Side-chain chemistry at an antibody interface with a phage thioredoxin

A site built largely from loops offers a binder an awkward mixture of exposed nonpolar side chains, which favor burial, and backbone groups, which need hydrogen-bond partners once water is displaced. The site studied here, on the thioredoxin-family protein TrxA from an uncultured Caudovirales phage, added a charged arginine to that mixture. All structures and effects on binding were computational estimates, and none was measured.

The target sequence was MNMKILKFSASWCGPCKMLSMTIKGIEDQIPYPVEEIDIDVNTEMAQKYSIRGVPTMVLVDGDKEVKRKVGAMTTPELKQFLSI

The starting antibody Fv was VH: EVQLVESGGGLVQPGGSLRLSCAASGFTLRNYVMHWVRQAPGKGLEWVASIDTEDGSTYYADSVKGRFTISADTSKNTAYLQMNSLRAEDTAVYYCARAHIQVDGGIYLFYWGQGTLVTVSS VL: DIQMTQSPSSLSASVGDRVTITCRASQSIYNHLAWYQQKPGKAPKLLIYSTSFLESGVPSRFSGSRSGTDFTLTISSLQPEDFATYYCQQGYNPTEYILTFGQGTKVEIK

Computed backbone of the complex, before any changes:
């Protein structure tokens, strides 16, 4: 199983920082690695996944997108996204 | 430093044409949405047009549809507004502005130029 | 189209006053609301985006909030540099890519 979470964000993005705090609050329960991708640094990855907004969380299996969520999430929403 | 410099404004007769330029520096136009917003003398702000420089999609206010054309030349790092069939009500200061990609699903104008005046009068 | 109704159109205040400006959306725009400050002869400057997040360099005396479709900009203690015109802007339109500004509020010296 090659599942991971791509978190697209930017350093200037307040809602992105809010999502990071939510993720940290339940990090012991997250079943996949979380890879932080700064859209101003890694423009190639942002283009590959057609990222039009931050934050955006994309669950991938290898190179295949499974699902995505645009915008910050509350803890219940994040658990629902992760199916935990 | 991010800068946007508009040029091309001036006095033009009704029915005439102008082309405005928005020269960008401190960033590459790719991966940004560029906007034109105008402000008639003594009035509020009115959004005019937008271009997504990644896929070339364009969007226009109803008041200018069919008369104005927004474009971008990423090799010159410049956005343009071609204004045709100008009317007196098009008299305004025209600002170019940059949005980053959507933030939390919304669109916001983080950077603005200083504006260029277009006067449409006989 | 989403309409933004801003009030008041003008207000007079003294340095140190708490100032409140309201913007009402004609439909739900969720949190997708910005506030801009404009001084005479200058371009607008983004103050607040996504209802409540301050843009870099904006003083903490500025704050934004939402109740349903009503959005509020608050200046907790007005400073001399805060005399300006303020605009709200909706950035939400899932079927039409239209930005809409409120009519503006001029904050003047009392």
């Amino acid at each position: 199983m090659n599942m991971k979470i791509l978190k697209f964000s930017a350093s200037w993005c307040g809602p992105c920082k809010m999502l990071s705090m939510t993720i940290k609050g339940i990090e012991d329960q997250i079943p996949y690695p979380v890879e932080e991708i700064d859209i101003d640094v890694n423009t190639e990855m942002a283009q590959k996944y057609s990222i039009r907004g931050v934050p955006t969380m994309v669950l991938v299996d290898g190179d295949k997108e499974v699902k995505r969520k645009v915008g910050a999430m509350t803890t219940p929403e994040l658990k629902q996204f992760l199916s935990i | 430093e991010v800068q946007l410099v508009e040029s091309g404004g001036g006095l033009v007769q009704p029915g005439g044409s102008l082309r405005l330029s928005c020269a960008a520096s401190g960033f590459t136009l790719r991966n940004y949405v560029m906007h034109w917003v105008r402000q008639a003398p003594g009035k509020g702000l009115e959004w005019v047009a937008s271009i997504d420089t990644e896929d070339g999609s364009t969007y226009y206010a109803d008041s200018v549809k069919g008369r104005f054309t927004i474009s971008a030349d990423t090799s010159k790092n410049t956005a343009y507004l071609q204004m045709n069939s100008l009317r007196a009500e098009d008299t305004a200061v025209y600002y170019c502005a940059r949005a980053h990609i959507q933030v939390d699903g919304g669109i916001y104008l983080f950077y603005w130029g200083q504006g260029t005046l277009v006067t449409v009068s006989s | 189209d989403i309409q933004m109704t801003q009030s008041p159109s003008s207000l007079s205040a003294s340095v140190g006053d708490r100032v409140t400006i309201t913007c009402r959306a004609s439909q739900s725009i969720y949190n997708h609301l910005a506030w801009y400050q404009q001084k005479p002869g200058k371009a607008p400057k983004l103050l607040i985006y996504s209802t409540s997040f301050l843009e870099s360099g904006v003083p903490s005396r500025f704050s934004g909030s939402r109740s349903g479709t009503d959005f509020t900009l608050t200046i907790s203690s007005l400073q001399p540099e805060d005399f300006a015109t303020y605009y709200c802007q909706q950035g939400y339109n899932p079927t039409e890519y239209i930005l809409t500004f409120g009519q503006g509020t001029k904050v003047e010296i009392k």

Numbering is sequential along each chain, and binder residues are marked heavy or light. Initially, heavy CDR-H3 lay across target W12, P15 and the stretch from I51 to V54. Heavy D52 and E54 formed salt bridges with target R52, while light Y49 and F53 met the region around target G14. Each mutant was compared with the parent sequence, meaning the best design up to that point.

Following heavy D52->V/I101->V, the binder was predicted to bind less tightly. Heavy D52 had paired with target R52, and heavy I101 had rested against target I39 and I51 through V54. The mutant could not be placed reliably. Either the lost charge or the shorter nonpolar side chain could have been responsible.

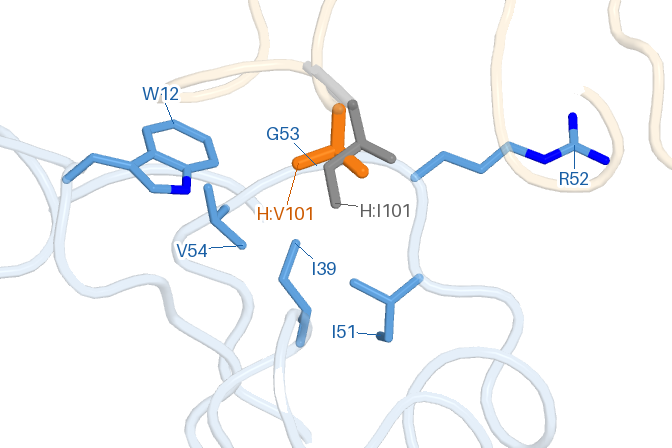
Heavy I101->V beside target W12, I39 and I51 to V54, with the old side chain gray, the new one orange and target residues blue. Throughout, dashed lines are the polar contacts of just the one model drawn; the description keeps to bonds found in a majority of the models.

With heavy Q102->R/light Y30->Q in place, predicted binding rose, and both changes were kept. Heavy R102 made the same backbone-to-backbone hydrogen bonds to target R52 and V54 as the glutamine had, and light position 30 had no stable contact in either form. The contacts left the gain unexplained.

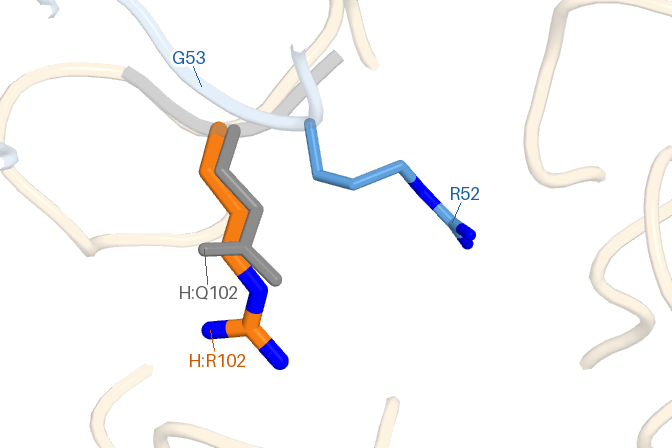
Heavy Q102->R near target R52 and G53.

For modelled binding, heavy V103->S was very harmful. The valine had packed against target W12 and P15, whereas the serine mutant had no dependable binding geometry. A small hydroxyl side chain was presumably a poor substitute for branched hydrocarbon against those rings.

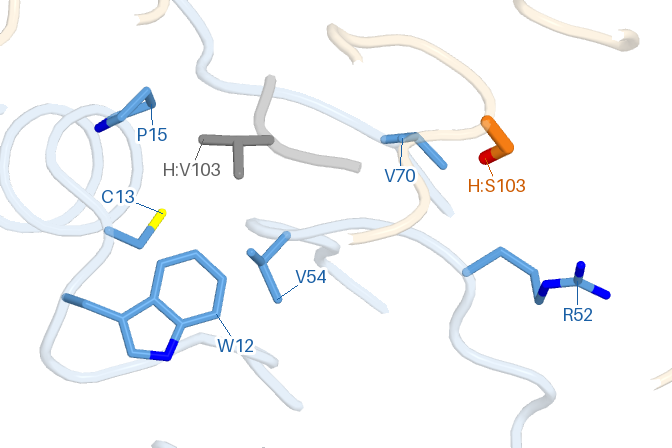
Heavy V103->S, overlaid on the parent's pose, near target W12, P15 and V54.

Following heavy H100->R/light E55->H, tighter binding was expected, and this mutant became the parent sequence. Heavy R100 lay against target W12, as the histidine had, while light position 55 stayed out of steady contact. Arginine's flat, charged end can stack on tryptophan, but the gain could not be assigned to either change alone.

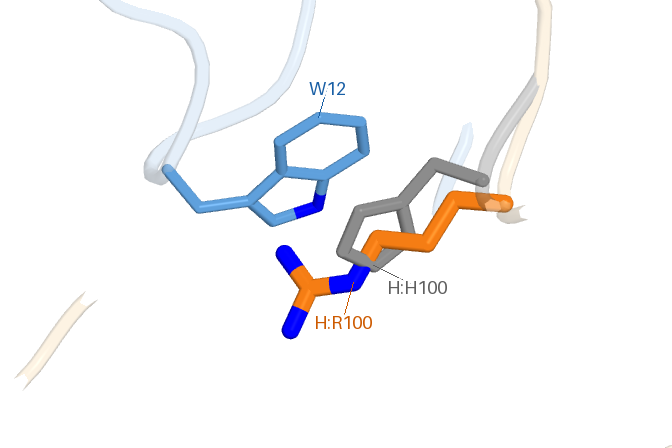
Heavy H100->R beside target W12.

With light Y49->K/F53->V in place, computed binding fell sharply. Light Y49, a framework residue, had hydrogen-bonded to the backbone of target W12 and G14, and light F53 had covered target G14, P15 and M18. No trustworthy complex emerged, perhaps because a flexible lysine and a small valine could not replace the aromatic surfaces.

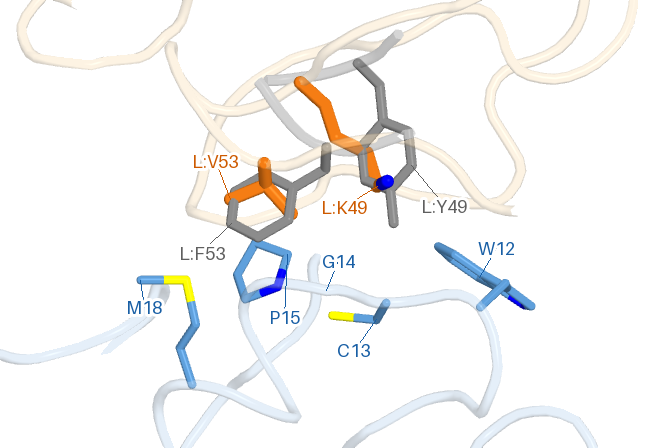
Light Y49->K/F53->V near target W12, G14, P15 and M18.

Heavy I101->M/D104->S was strongly detrimental to predicted binding. Heavy I101 had filled the patch around target W12, I39 and I51. Heavy D104 had touched target P15 and hydrogen-bonded to the backbones of V54 and A72. The mutant's placement was uncertain. Serine's shorter reach and missing charge offered one explanation, although methionine may also have contributed.

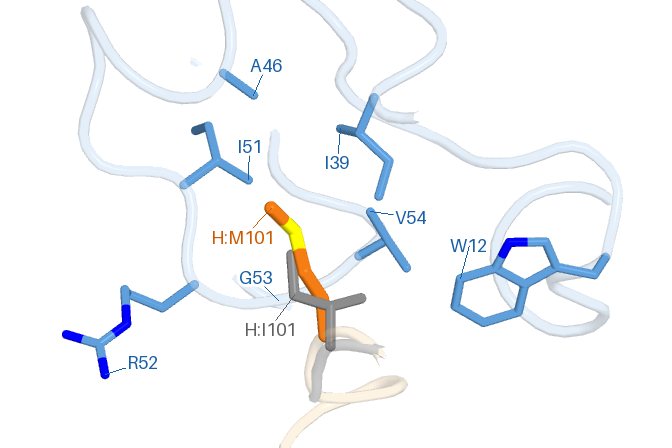
Heavy I101->M near target W12, I39, I51 and R52.

After heavy R102->N/light Y49->K, the binder was expected to hold the target far less tightly, and its position was unresolved. Asparagine could in principle have kept the backbone bonds of heavy R102 to target R52 and V54. Light Y49->K, which removed the hydrogen-bonding tyrosine, had now appeared in two severe losses, making it the likelier, though unproven, cause.

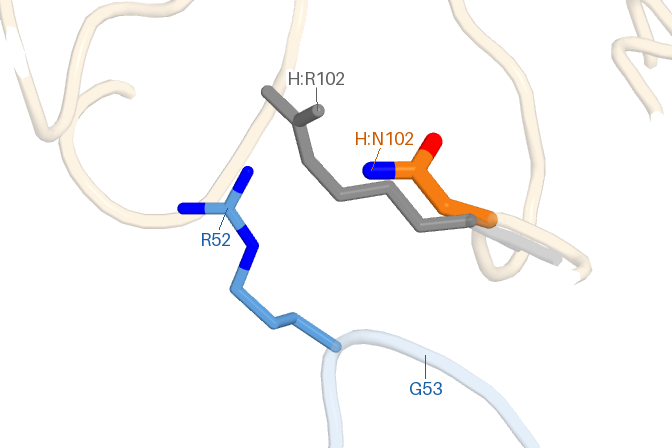
Heavy R102->N near target R52 and G53.

With heavy F110->A, predicted binding fell. The phenylalanine had only grazed target W12, and the alanine made no steady contact. Heavy I101 also lost its packing on target V54, suggesting that the ring had helped to position CDR-H3 in this parent.

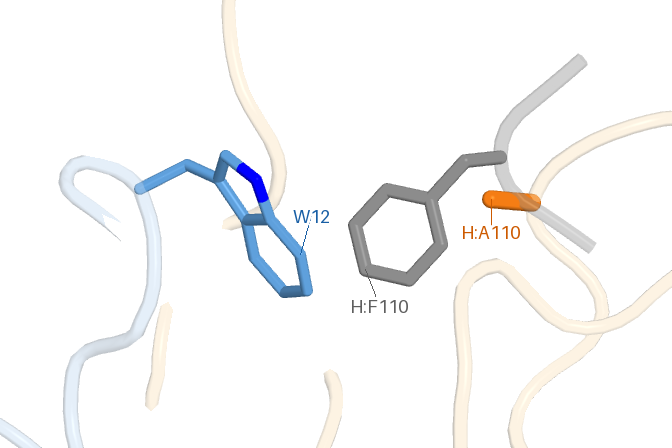
Heavy F110->A near target W12.

For computed binding, heavy N31->D/I101->L was roughly neutral, and the parent was retained. Heavy position 31 gave up a marginal contact with target Q47. Heavy L101 still packed on target I39, R52 and G53, but no longer on W12, I51 or V54. Partial nonpolar coverage appeared sufficient here.

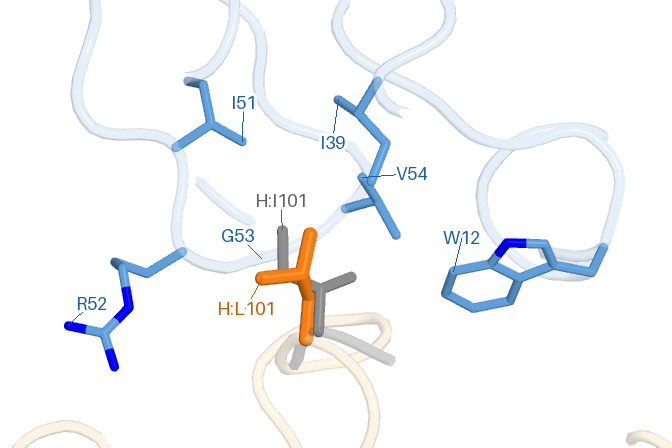
Heavy I101->L near target W12, I39 and I51 to V54.

Following heavy R100->H/I101->R, weaker binding was predicted. The restored histidine still lay on target W12. Heavy R101 touched target R52 and hydrogen-bonded to the backbone of I51, but abandoned the other isoleucine contacts. A new salt bridge from heavy D55 to target R52 did not compensate. A positive charge probably suited this nonpolar patch poorly, though the reversion may have shared the cost.

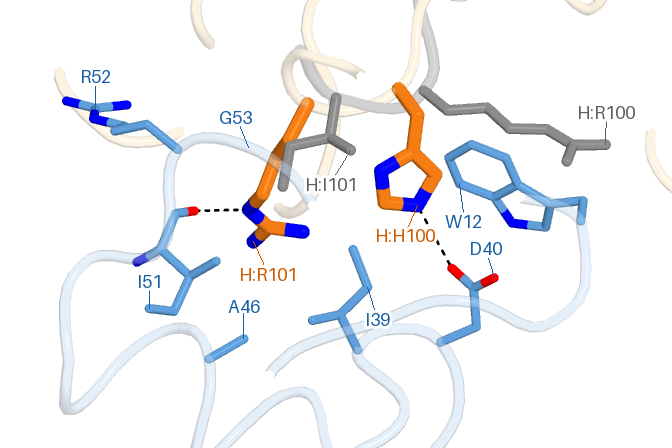
Heavy R100->H/I101->R near target W12, I39, I51 and R52.

With heavy R100->V/V103->W in place, modelled binding dropped steeply. Both original residues had packed on target W12, and heavy V103 also on P15, but the mutant gave no credible arrangement. Tryptophan may have been too bulky for the valine's space, although the loss of arginine was a competing explanation.

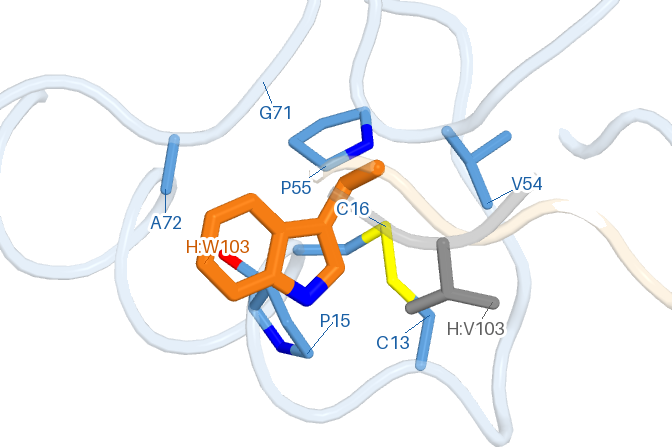
Heavy V103->W, overlaid on the parent's pose, near target P15, V54, P55 and A72.

Heavy R102->D/light F53->Q did great harm to predicted binding and left the pose in doubt. Aspartate reversed the charge at a residue bonded through its backbone to target R52 and V54, while glutamine put a polar group where an aromatic ring had covered target P15 and M18. Their effects could not be separated.

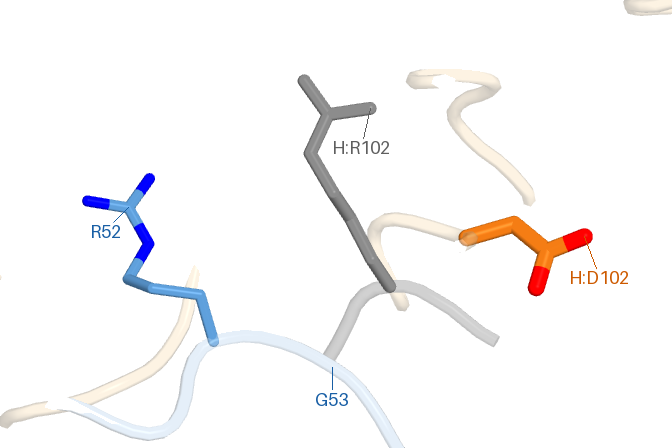
Heavy R102->D near target R52 and G53.

Following heavy A99->T/I101->W, the binder was expected to bind more tightly, and both changes were carried forward. Heavy position 99 made no lasting contact before or after. Heavy W101 packed on target W12, I39, I51, R52 and G53, although the contact with V54 disappeared, as did that of heavy R100 with target W12. The broad indole ring plausibly covered the patch better, but threonine might have helped indirectly.

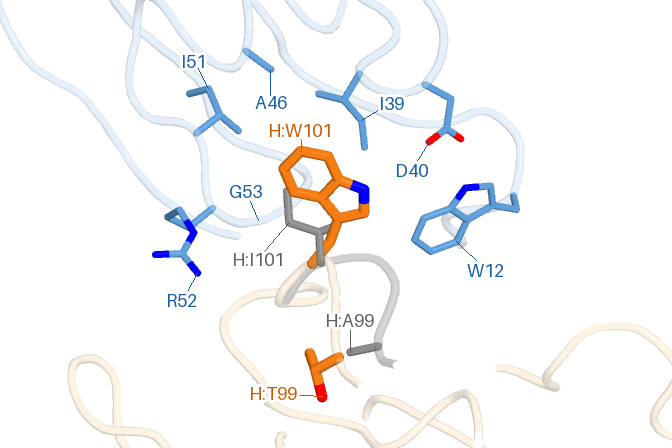
Heavy A99->T/I101->W near target W12, I39, I51 and R52.

With heavy V33->Y/E54->D, predicted binding stayed about level, and neither change was kept. Heavy Y33 packed on target R52, which the valine had scarcely reached. Heavy D54 preserved the glutamate's salt bridge to R52 but lost its packing, so gain and loss may have cancelled.

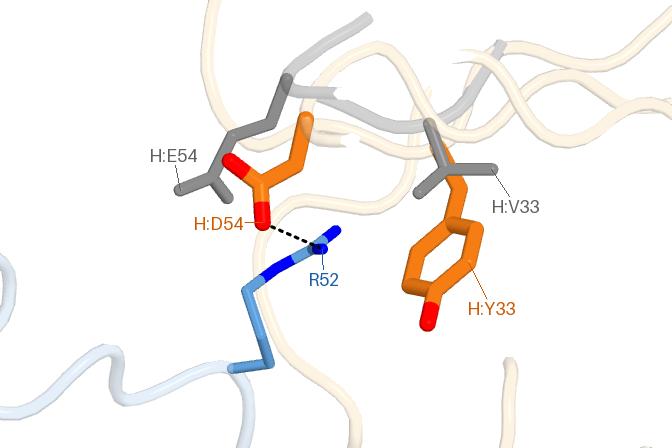
Heavy V33->Y/E54->D beside target R52.

For modelled binding, light F53->Y was essentially inconsequential, and the parent stood. Tyrosine covered target G14, P15 and M18 as phenylalanine had, suggesting that the ring mattered and the hydroxyl added little.

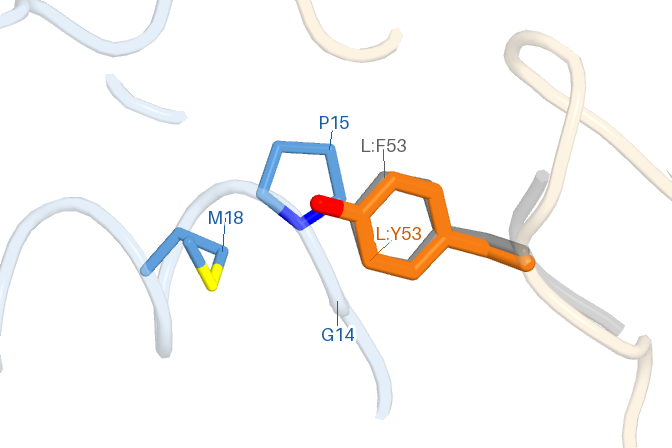
Light F53->Y beside target G14, P15 and M18.

When heavy F110->A was made in the parent now carrying heavy T99 and W101, tighter binding was predicted, and the change was adopted. Neither side chain steadily touched the target, but light Y49 gained packing on target P15. Removing the ring may have let the interface settle around the tryptophan-bearing loop. The same change had been unfavorable earlier, so its effect depended on its neighbors.

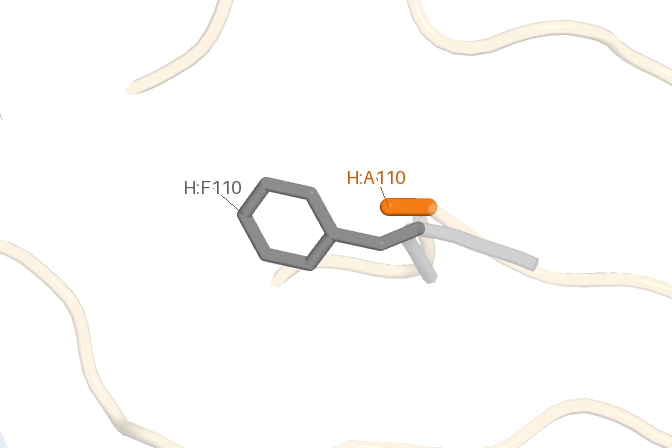
Heavy F110->A, with no target residue close enough to be drawn.

With heavy V103->G/light F53->G in place, computed binding fell drastically, and no convincing pose remained. Glycine removed the side chains that had covered target W12, G14, P15 and M18, and probably loosened both loops as well.

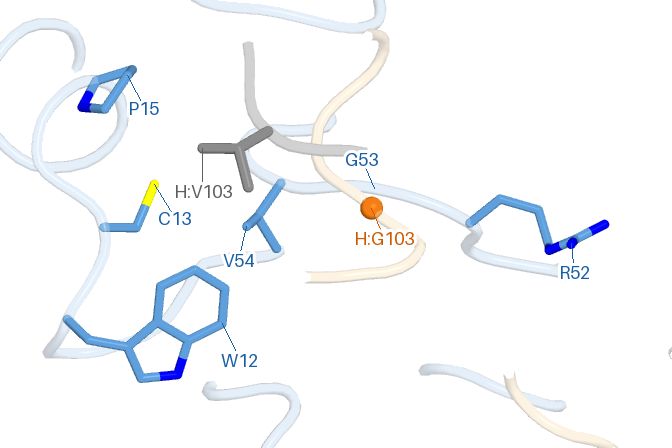
Heavy V103->G, overlaid on the parent's pose, near target W12, P15 and V54.

The best design overall carried heavy A99->T/H100->R/I101->W/Q102->R/F110->A and light Y30->Q/E55->H. It was predicted to bind far better than the start, with a confidently modelled interface that also included a hydrogen bond from light Y97 to target R52.

Its sequence was VH: EVQLVESGGGLVQPGGSLRLSCAASGFTLRNYVMHWVRQAPGKGLEWVASIDTEDGSTYYADSVKGRFTISADTSKNTAYLQMNSLRAEDTAVYYCARTRWRVDGGIYLAYWGQGTLVTVSS VL: DIQMTQSPSSLSASVGDRVTITCRASQSIQNHLAWYQQKPGKAPKLLIYSTSFLHSGVPSRFSGSRSGTDFTLTISSLQPEDFATYYCQQGYNPTEYILTFGQGTKVEIK

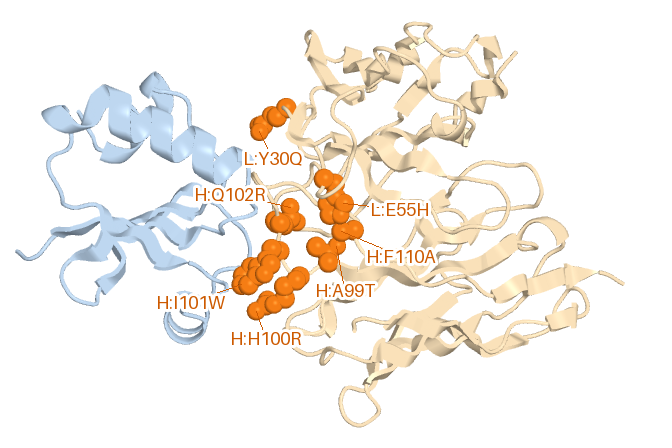
The final complex, with the target pale blue, the binder pale orange and side chains that differ from the start as orange spheres.

Overall, the predictions favored a CDR-H3 that combined nonpolar packing with backbone pairing. Heavy 101 suited a hydrophobic side chain against target W12, I39 and I51, with tryptophan in the best design. Heavy 103 favored a compact valine on target W12 and P15. Arginine at heavy 102 and aspartate at heavy 104 paired with the target backbone at R52 and V54, and the aspartate also reached A72. Around this core, the favored designs kept acidic residues at heavy 52 and 54 for target R52, tyrosine at light 49 for target G14 and P15, and phenylalanine or tyrosine at light 53 for target P15 and M18.

The clearest change to avoid was serine at heavy 103. On the weaker evidence of paired changes, the predictions also disfavored glycine or tryptophan there, valine, methionine or arginine at heavy 101, asparagine or aspartate at heavy 102, and loss of the light aromatic rings or of heavy D52 or D104. At heavy 110, alanine was favored only once heavy T99 and W101 were present.